# Fitting a minibinder to a Hymenobacter protein surface

The binder covers a surface made of a beta strand, a neighboring helix and the loops around them. This surface belongs to a phospholipase/carboxylesterase/thioesterase domain-containing protein from Hymenobacter, and the sequence shown may be just one domain of it.

Target sequence: MLPYTFVTPRTAHYYSLGEQGPGIQHLWVCLHGHDQPVAALAAQLVNLDTPERLLILPEALSRHARPETSDRSFDALGVWFAPHSVDEDLADVTAYLDGLTDAIRAHCPAGTPVTVLGYGHGAAAAVGWLAENHLVFERLILYAAVLPPEIDRRALFAALPARPIVVVATTTDGRALVQDLLDAGQTARLSYADEGPLTLAALGAGGEASGRRGR

Starting minibinder, 73 residues long: MRLRYDGDGDTEPDELIAVLLKAVNDGASMSEVKRLANAVEDALERSDFSIEQRRRYFVILFEAFDEAERRQR

Predicted structure:
């Protein structure tokens, strides 16, 4: 059996907390975890939903329902990439998120800073996406990040734009990620979060809440 | 286990590390330890340290956090 590939268009799904428009001062693109419903990530971000902040929650291109015999929910579960097709899957994710982010930014004030947050495997998708250097993000947040060994994270970290990177640690796992980011020449730090919905401070983004803007 | 830090006190991160280590040694809650660790990281972000200097601070912060977690169990 011989393997082949073919690139085809696909309808993607995304959700928002807040509404795009001229009053937006912060744009956040938030990538869910492996098999995580977008609503579950949105629940962790409720404290960030303010009039000046627009959060976009893209759903991964690969979607499935839970088997009927194993659960009573039909919520879509998303997967960013498969282990044996990481390069193709991340290329598709990059094209998707580039196009989506461009479309959203066109309805926000020029120069609106973009924060990217990746949860779990969404952190790996975020790194793969942003390492193509098509978007100059303001800040990258890696929350409970899982970068599986199929991903050459040293190469991706070296390719990232030189912007602040925050690793949100719930255990000691964040140490290795920060060290690898620093080895790649990135400005990286840890932030420690408590249980419950996330705050700007816990995400290393406390400056968005505390200062007068434009001064 | 009792944490020590020999880099006393001519930079803001060094001062905040001393506060963090004292809090851990005194049995502070994990919430307090997290807040203090974030304060150290905020000060490091305001500073223009080399990669090597940042790694040294990370070792100290991780040892403090690990000790605090151990004491909560």
């Amino acid at each position: 059996m011989l393997p082949y590939t073919f690139v085809t268009p696909r309808t993607a799904h995304y959700y928002s907390l807040g509404e795009q428009g001229p009053g937006i001062q912060h744009l956040w693109v938030c990538l869910h975890g492996h098999d995580q419903p977008v609503a579950a990530l949105a629940a962790q971000l409720v404290n960030l939903d303010t009039p000046e902040r627009l959060l976009i929650l893209p759903e991964a291109l690969s979607r499935h329902a839970r088997p009927e015999t194993s659960d009573r929910s039909f919520d879509a579960l998303g997967v960013w990439f498969a282990p044996h097709s990481v390069d193709e899957d991340l290329a598709d994710v990059t094209a998707y998120l580039d196009g989506l982010t461009d479309a959203i930014r066109a309805h926000c004030p020029a120069g609106t800073p973009v924060t990217v947050l990746g949860y779990g495997h969404g952190a790996a998708a975020a790194v793969g996406w942003l390492a193509e250097n098509h978007l100059v993000f303001e800040r990258l947040i890696l929350y409970a990040a899982v970068l599986p060994p199929e991903i050459d994270r040293r190469a991706l970290f070296a390719a990232l734009p030189a912007r602040p990177i925050v690793v949100v640690a719930t255990t000691t796992d964040g140490r290795a990620l920060v060290q690898d980011l620093l080895d790649a020449g990135q400005t990286a730090r840890l932030s420690y979060a408590d249980e419950g919905p996330l705050t700007l401070a816990a995400l290393g983004a406390g400056g968005e809440a505390s200062g007068r803007r434009g001064r | 286990m009792r944490l020590r830090y020999d880099g006393d006190g001519d930079t803001e991160p060094d001062e905040l590390i001393a506060v963090l280590l004292k809090a851990v040694n005194d049995g502070a809650s994990m919430s307090e330890v997290k807040r203090l660790a974030n304060a150290v990281e905020d000060a490091l972000e305001r500073s223009d340290f080399s990669i090597e200097q940042r790694r040294r601070y990370f070792v100290i912060l991780f040892e403090a956090f690990d000790e605090a977690e151990r004491r909560q169990r």

All structures and binding effects described here are computed, and none is measured. Each mutant is made from and compared with the reference, meaning the best design so far.

## Along the strand and its neighboring helix

Problem: What does A37N, in the binder's second helix, do to the starting design?

Solution: Predicted binding is improved. The starting design has no reliable placement on the target, whereas the mutant settles with Asn37 against the target's Tyr192. The larger, polar side chain may help locate the helix along the strand. This mutant becomes the reference.

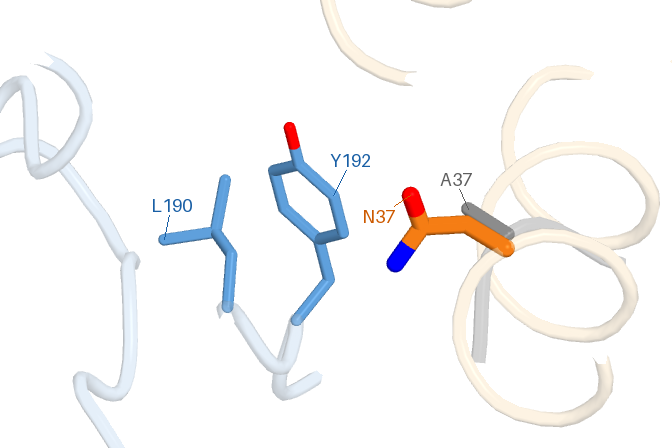
A37N near target Leu190 and Tyr192, with the old side chain gray, the new one orange and target residues blue. Each close-up shows one of several predicted models, with close polar atoms joined by dashes; some don't hold up in repeat predictions, and the text doesn't count them.

Problem: What happens with N38H, one position along?

Solution: Predicted binding is sharply reduced. The binder's Asn38 hydrogen-bonds to the backbone of target Tyr192, and with histidine the binder can no longer be placed with confidence. The ring probably cannot reproduce the amide's geometry. Asn38 stays.

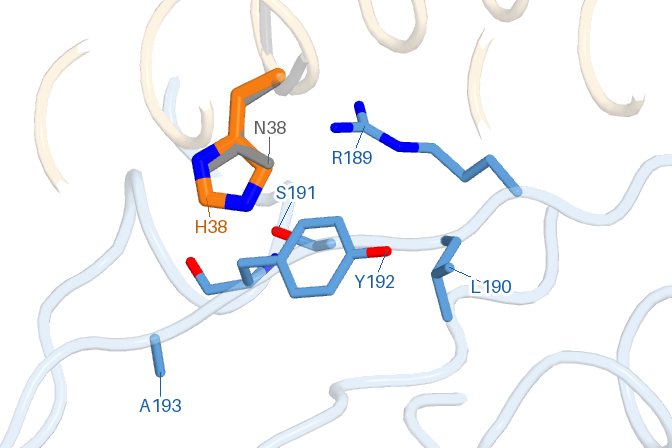
N38H laid onto the earlier design's pose, beside target residues Arg189 through Ala193.

Problem: How does F58Y, in the binder's third helix, fare?

Solution: Predicted binding is essentially unchanged. Phe58 rests against target Arg175, Val178, Gln179, Leu182 and Leu190. Tyrosine keeps the Val178 and Leu182 contacts and hydrogen-bonds to the target's Ala188 backbone. New bonds, including one from binder Ser31 to target Asp194, may offset the lost packing. The reference keeps phenylalanine.

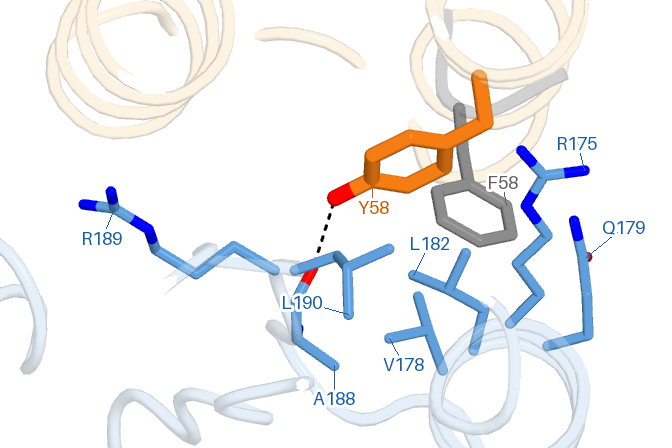
F58Y among target residues including Val178, Leu182 and Ala188.

Problem: What comes of pairing E41D in the second helix with R54K in the third?

Solution: The pair leaves predicted binding greatly reduced. In the reference, Glu41 touches target Arg189 and bonds to the Leu190 backbone, while binder Arg54 lies against target Thr187. The mutant has no dependable docking position. Charge is conserved, so reach or shape may matter, but neither substitution can be blamed alone. Neither is kept.

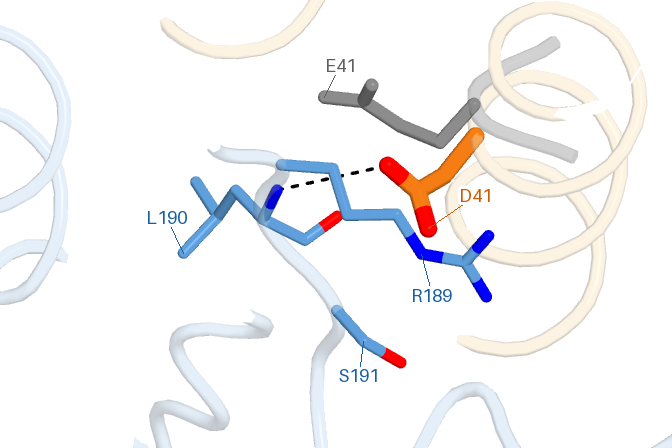
E41D beside target Arg189, Leu190 and Ser191.

Problem: Does R55K, exchanging one positive residue for another in the third helix, make a difference?

Solution: Yes, predicted binding is greatly improved. Lysine retains arginine's salt bridge to target Asp183 and also nestles against Leu182 and Asp183, perhaps because its slimmer tip fits better. Elsewhere, binder Ser31 gains a hydrogen bond to target Asp194, and binder Asn37 replaces Glu41 as partner to the target's Leu190 backbone. The reference now carries A37N and R55K.

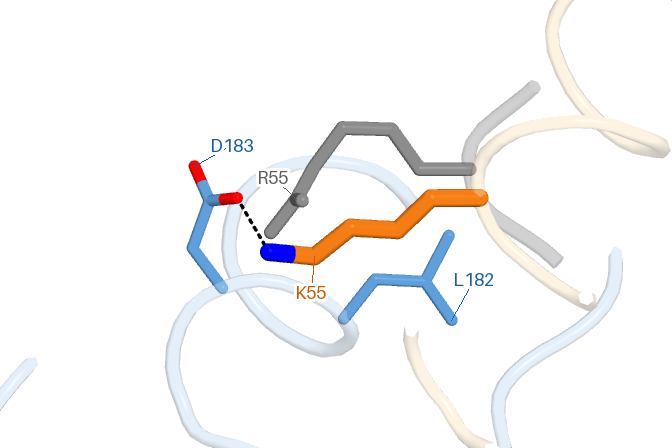
R55K next to target Leu182 and Asp183.

Problem: What is the effect of E41W, which puts a large ring in the second helix?

Solution: Predicted binding is reduced. Like glutamate, tryptophan lies against target Arg189, and it adds a hydrogen bond to the Leu190 backbone. These contacts do not explain the decline, though added bulk or lost negative charge might. The substitution is dropped.

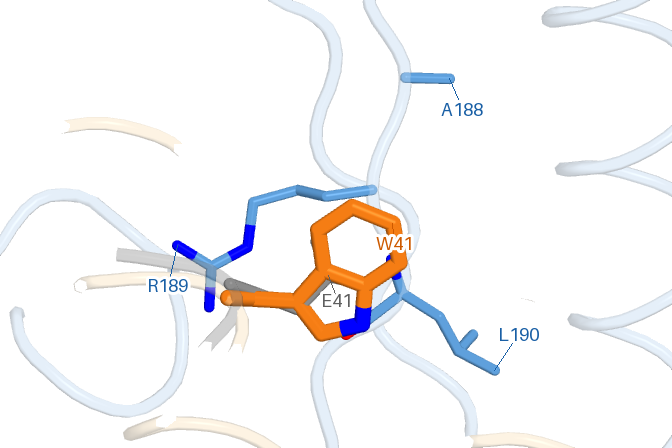
E41W with target Ala188, Arg189 and Leu190.

## The binder's amino terminus and polar contacts

Problem: Does M1R, in the loop that begins the binder, matter?

Solution: It leaves predicted binding about unchanged. Neither methionine nor arginine makes lasting contact with the target, which probably explains the indifference. Met1 remains.

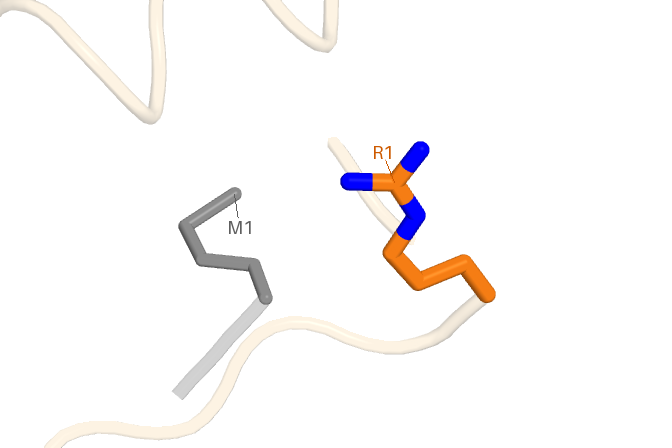
M1R with the old binder laid onto the new pose and no target residue near enough to draw.

Problem: How do N37T and E45L, both in the second helix, act together?

Solution: Predicted binding is strongly reduced. Thr37 still touches target Tyr192 but lacks asparagine's bond to the Leu190 backbone. Binder Glu45 forms salt bridges with target Arg139 and Arg189 and touches Pro164, whereas uncharged leucine only leans on Arg189. Binder Ser31 also loses its bond to target Asp194. Either substitution could be responsible, and both are discarded.

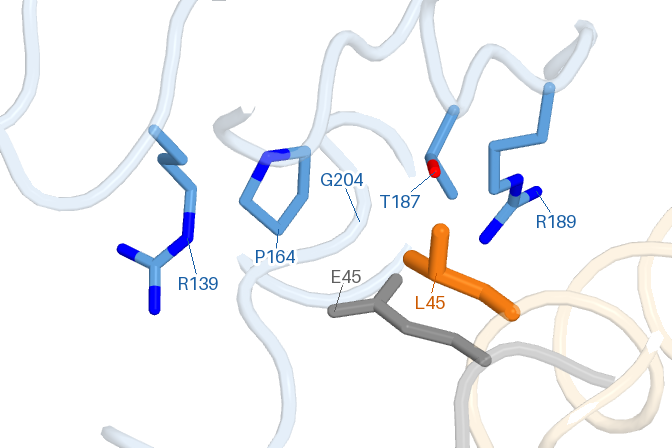
E45L near target residues including Arg139, Pro164 and Arg189.

Problem: What follows from K55H in the third helix?

Solution: With histidine, predicted binding is much reduced. Contact with target Leu182 survives, but the salt bridge to Asp183 becomes a hydrogen bond. Shorter and mostly neutral, histidine is presumably a poorer partner for that carboxylate. Lys55 stays.

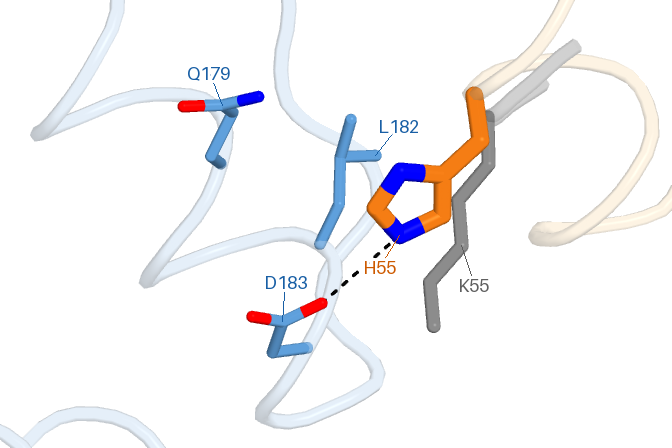
K55H beside target Gln179, Leu182 and Asp183.

## Around the target's arginines

Problem: What happens when E45G removes a side chain from the second helix?

Solution: Predicted binding is reduced. Glycine makes no persistent contact, giving up the salt bridges to target Arg139 and Arg189. Binder Ser31 and Lys34 lose their bonds to target Asp194, and the bond to the target's Leu190 backbone passes from binder Asn37 to Glu41. Glu45 thus seems to help position the whole helix, and it is retained.

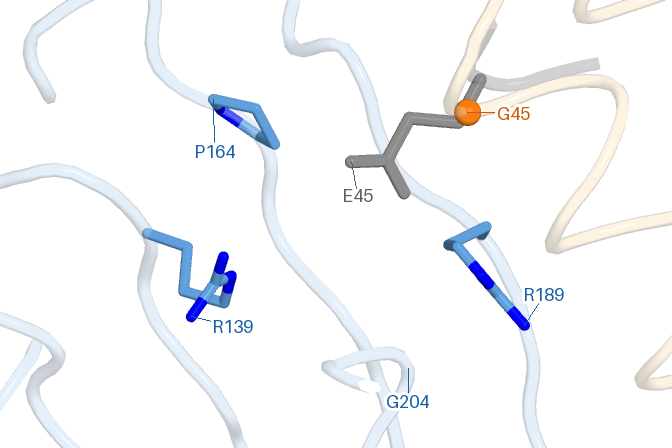
E45G with target Arg139, Pro164, Arg189 and Gly204.

Problem: How does the interface respond to D42E, which lengthens an acid in the same helix?

Solution: Here predicted binding is reduced. Asp42 forms a salt bridge with target Arg189, while glutamate only grazes Arg189 and Ala201. Binder Glu45 also loses its bridge to target Arg139, although binder Lys34 gains a bond to the target's Thr170 backbone. The shorter acid appears to suit the spacing and is kept.

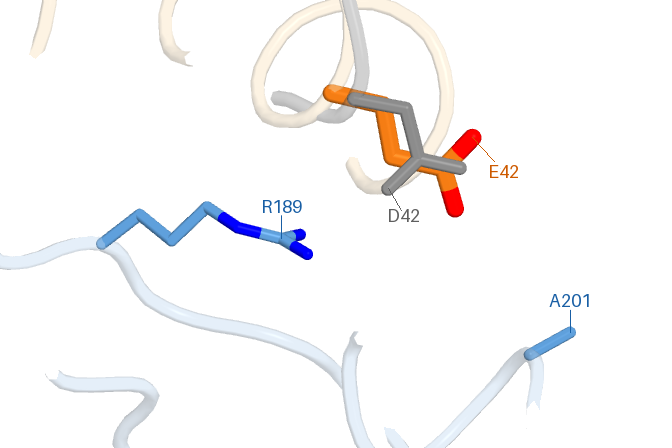
D42E near target Arg189 and Ala201.

Problem: What results from combining N37R with F58Y?

Solution: Predicted binding is severely reduced. In the reference, Asn37 engages target Leu190 and Tyr192, and binder Phe58 covers the patch around target Val178. The mutant has no trustworthy placement. Because F58Y made little difference earlier, the long arginine is the likelier cause, but it is not tested alone and the reference has since changed. Neither is adopted.

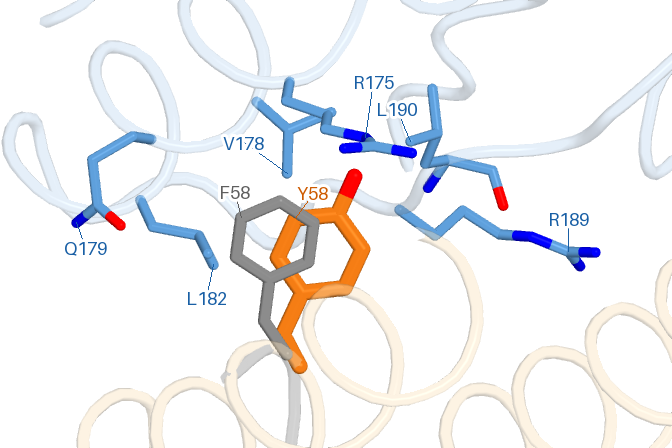
F58Y laid onto the earlier design's pose, near target Arg175, Val178, Leu182 and Leu190.

Problem: What if D42N and E45N turn neighboring binder acids into amides?

Solution: The result is reduced predicted binding. Asn42 touches target Gly204 and Asn45 hydrogen-bonds to target Arg189, but the acids' salt bridges are gone. As with E45G, the bonds to target Asp194 vanish and binder Glu41 takes over from Asn37 at the strand backbone. Neutral amides seem an incomplete substitute for charge, and the reference stands.

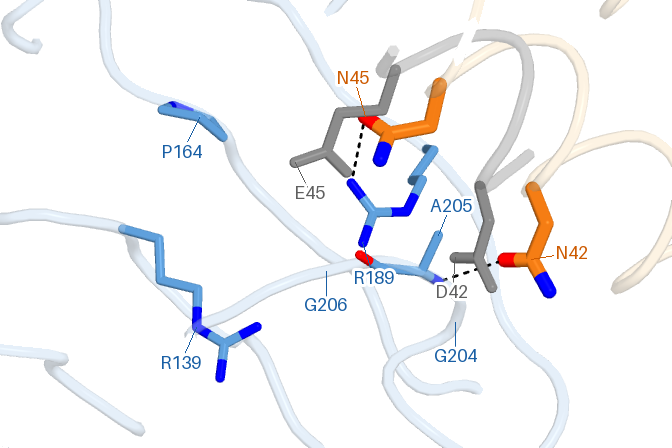
D42N and E45N among target residues including Arg139, Arg189 and Gly204.

Problem: What does reversing a charge with E45K do?

Solution: Predicted binding is greatly reduced. The binder adopts a different pose, with Lys45 touching the target's Val46 and bonding to the backbone of its Asp49. Repulsion from target Arg139 and Arg189, glutamate's salt-bridge partners, plausibly drives the move. Glu45 stays.

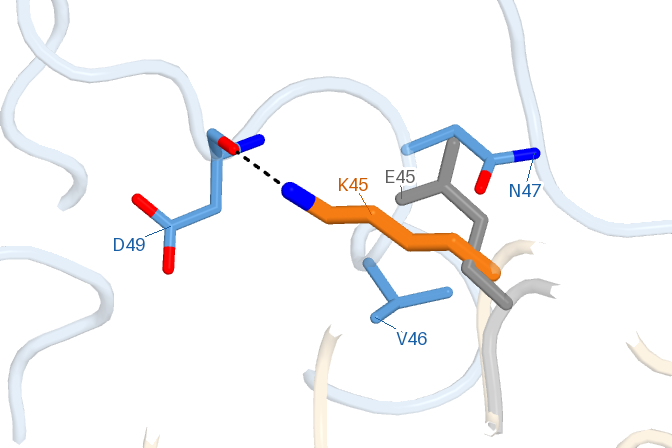
E45K with the old binder laid onto the new pose, beside target Val46, Asn47 and Asp49.

Problem: How do E41G and F58N, which shrink side chains in the second and third helices, fare together?

Solution: Predicted binding is improved. Where Glu41 rested against target Arg189, Gly41 hydrogen-bonds to it through its own backbone. Asn58 gives up phenylalanine's packing and merely brushes target Val178, Leu182 and Ala188. Meanwhile, binder Phe62 gains contact with target Leu190, and its backbone bonds to target Arg175. Smaller side chains may let the helices settle closer, though neither substitution can be credited alone. Both enter the reference.

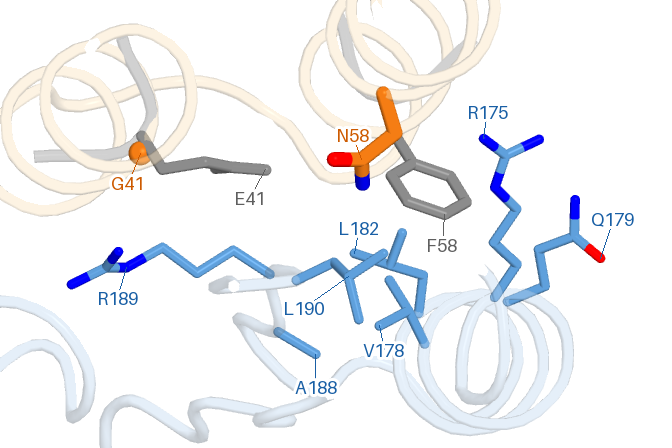
E41G and F58N with target residues including Val178, Leu182, Arg189 and Leu190.

## The whole interface

The best design carries A37N, E41G, R55K and F58N. Its predicted binding is greatly improved over the start, and its interface is modelled with confidence.

Final sequence: MRLRYDGDGDTEPDELIAVLLKAVNDGASMSEVKRLNNAVGDALERSDFSIEQRKRYNVILFEAFDEAERRQR

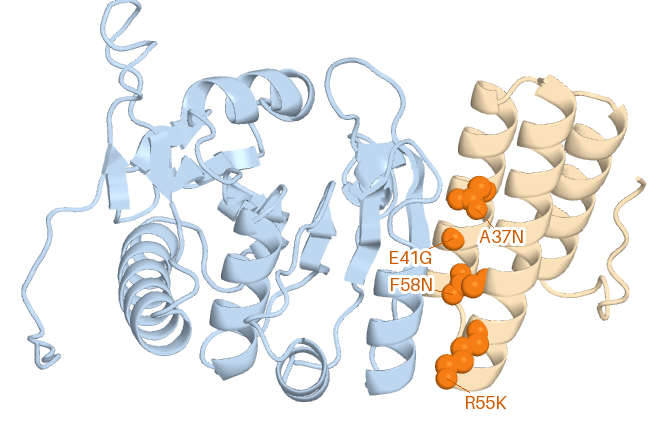
The final complex, with the target pale blue, the binder pale orange and side chains that differ from the start as orange spheres.

Along the target's strand, the predictions favor compact amides at binder positions 37 and 38, which bond to the backbone of target Leu190 and Tyr192. They favor acids facing the nearby arginines: Asp42 for target Arg189, and Glu45 for target Arg139 and Arg189. At the other end of that binder helix, Ser31 and Lys34 meet target Asp194.

On the binder's third helix, lysine is favored over arginine or histidine at position 55, opposite target Asp183. Binder Ile51, Arg54, Phe62 and Phe65 supply packing and Asp66 pairs with target Arg175, though none of these is varied alone. Small residues at binder positions 41 and 58 are favored as a pair.

The predictions argue against histidine at binder position 38, tryptophan at 41, a longer acid at 42, and removing or reversing the negative charge at 45.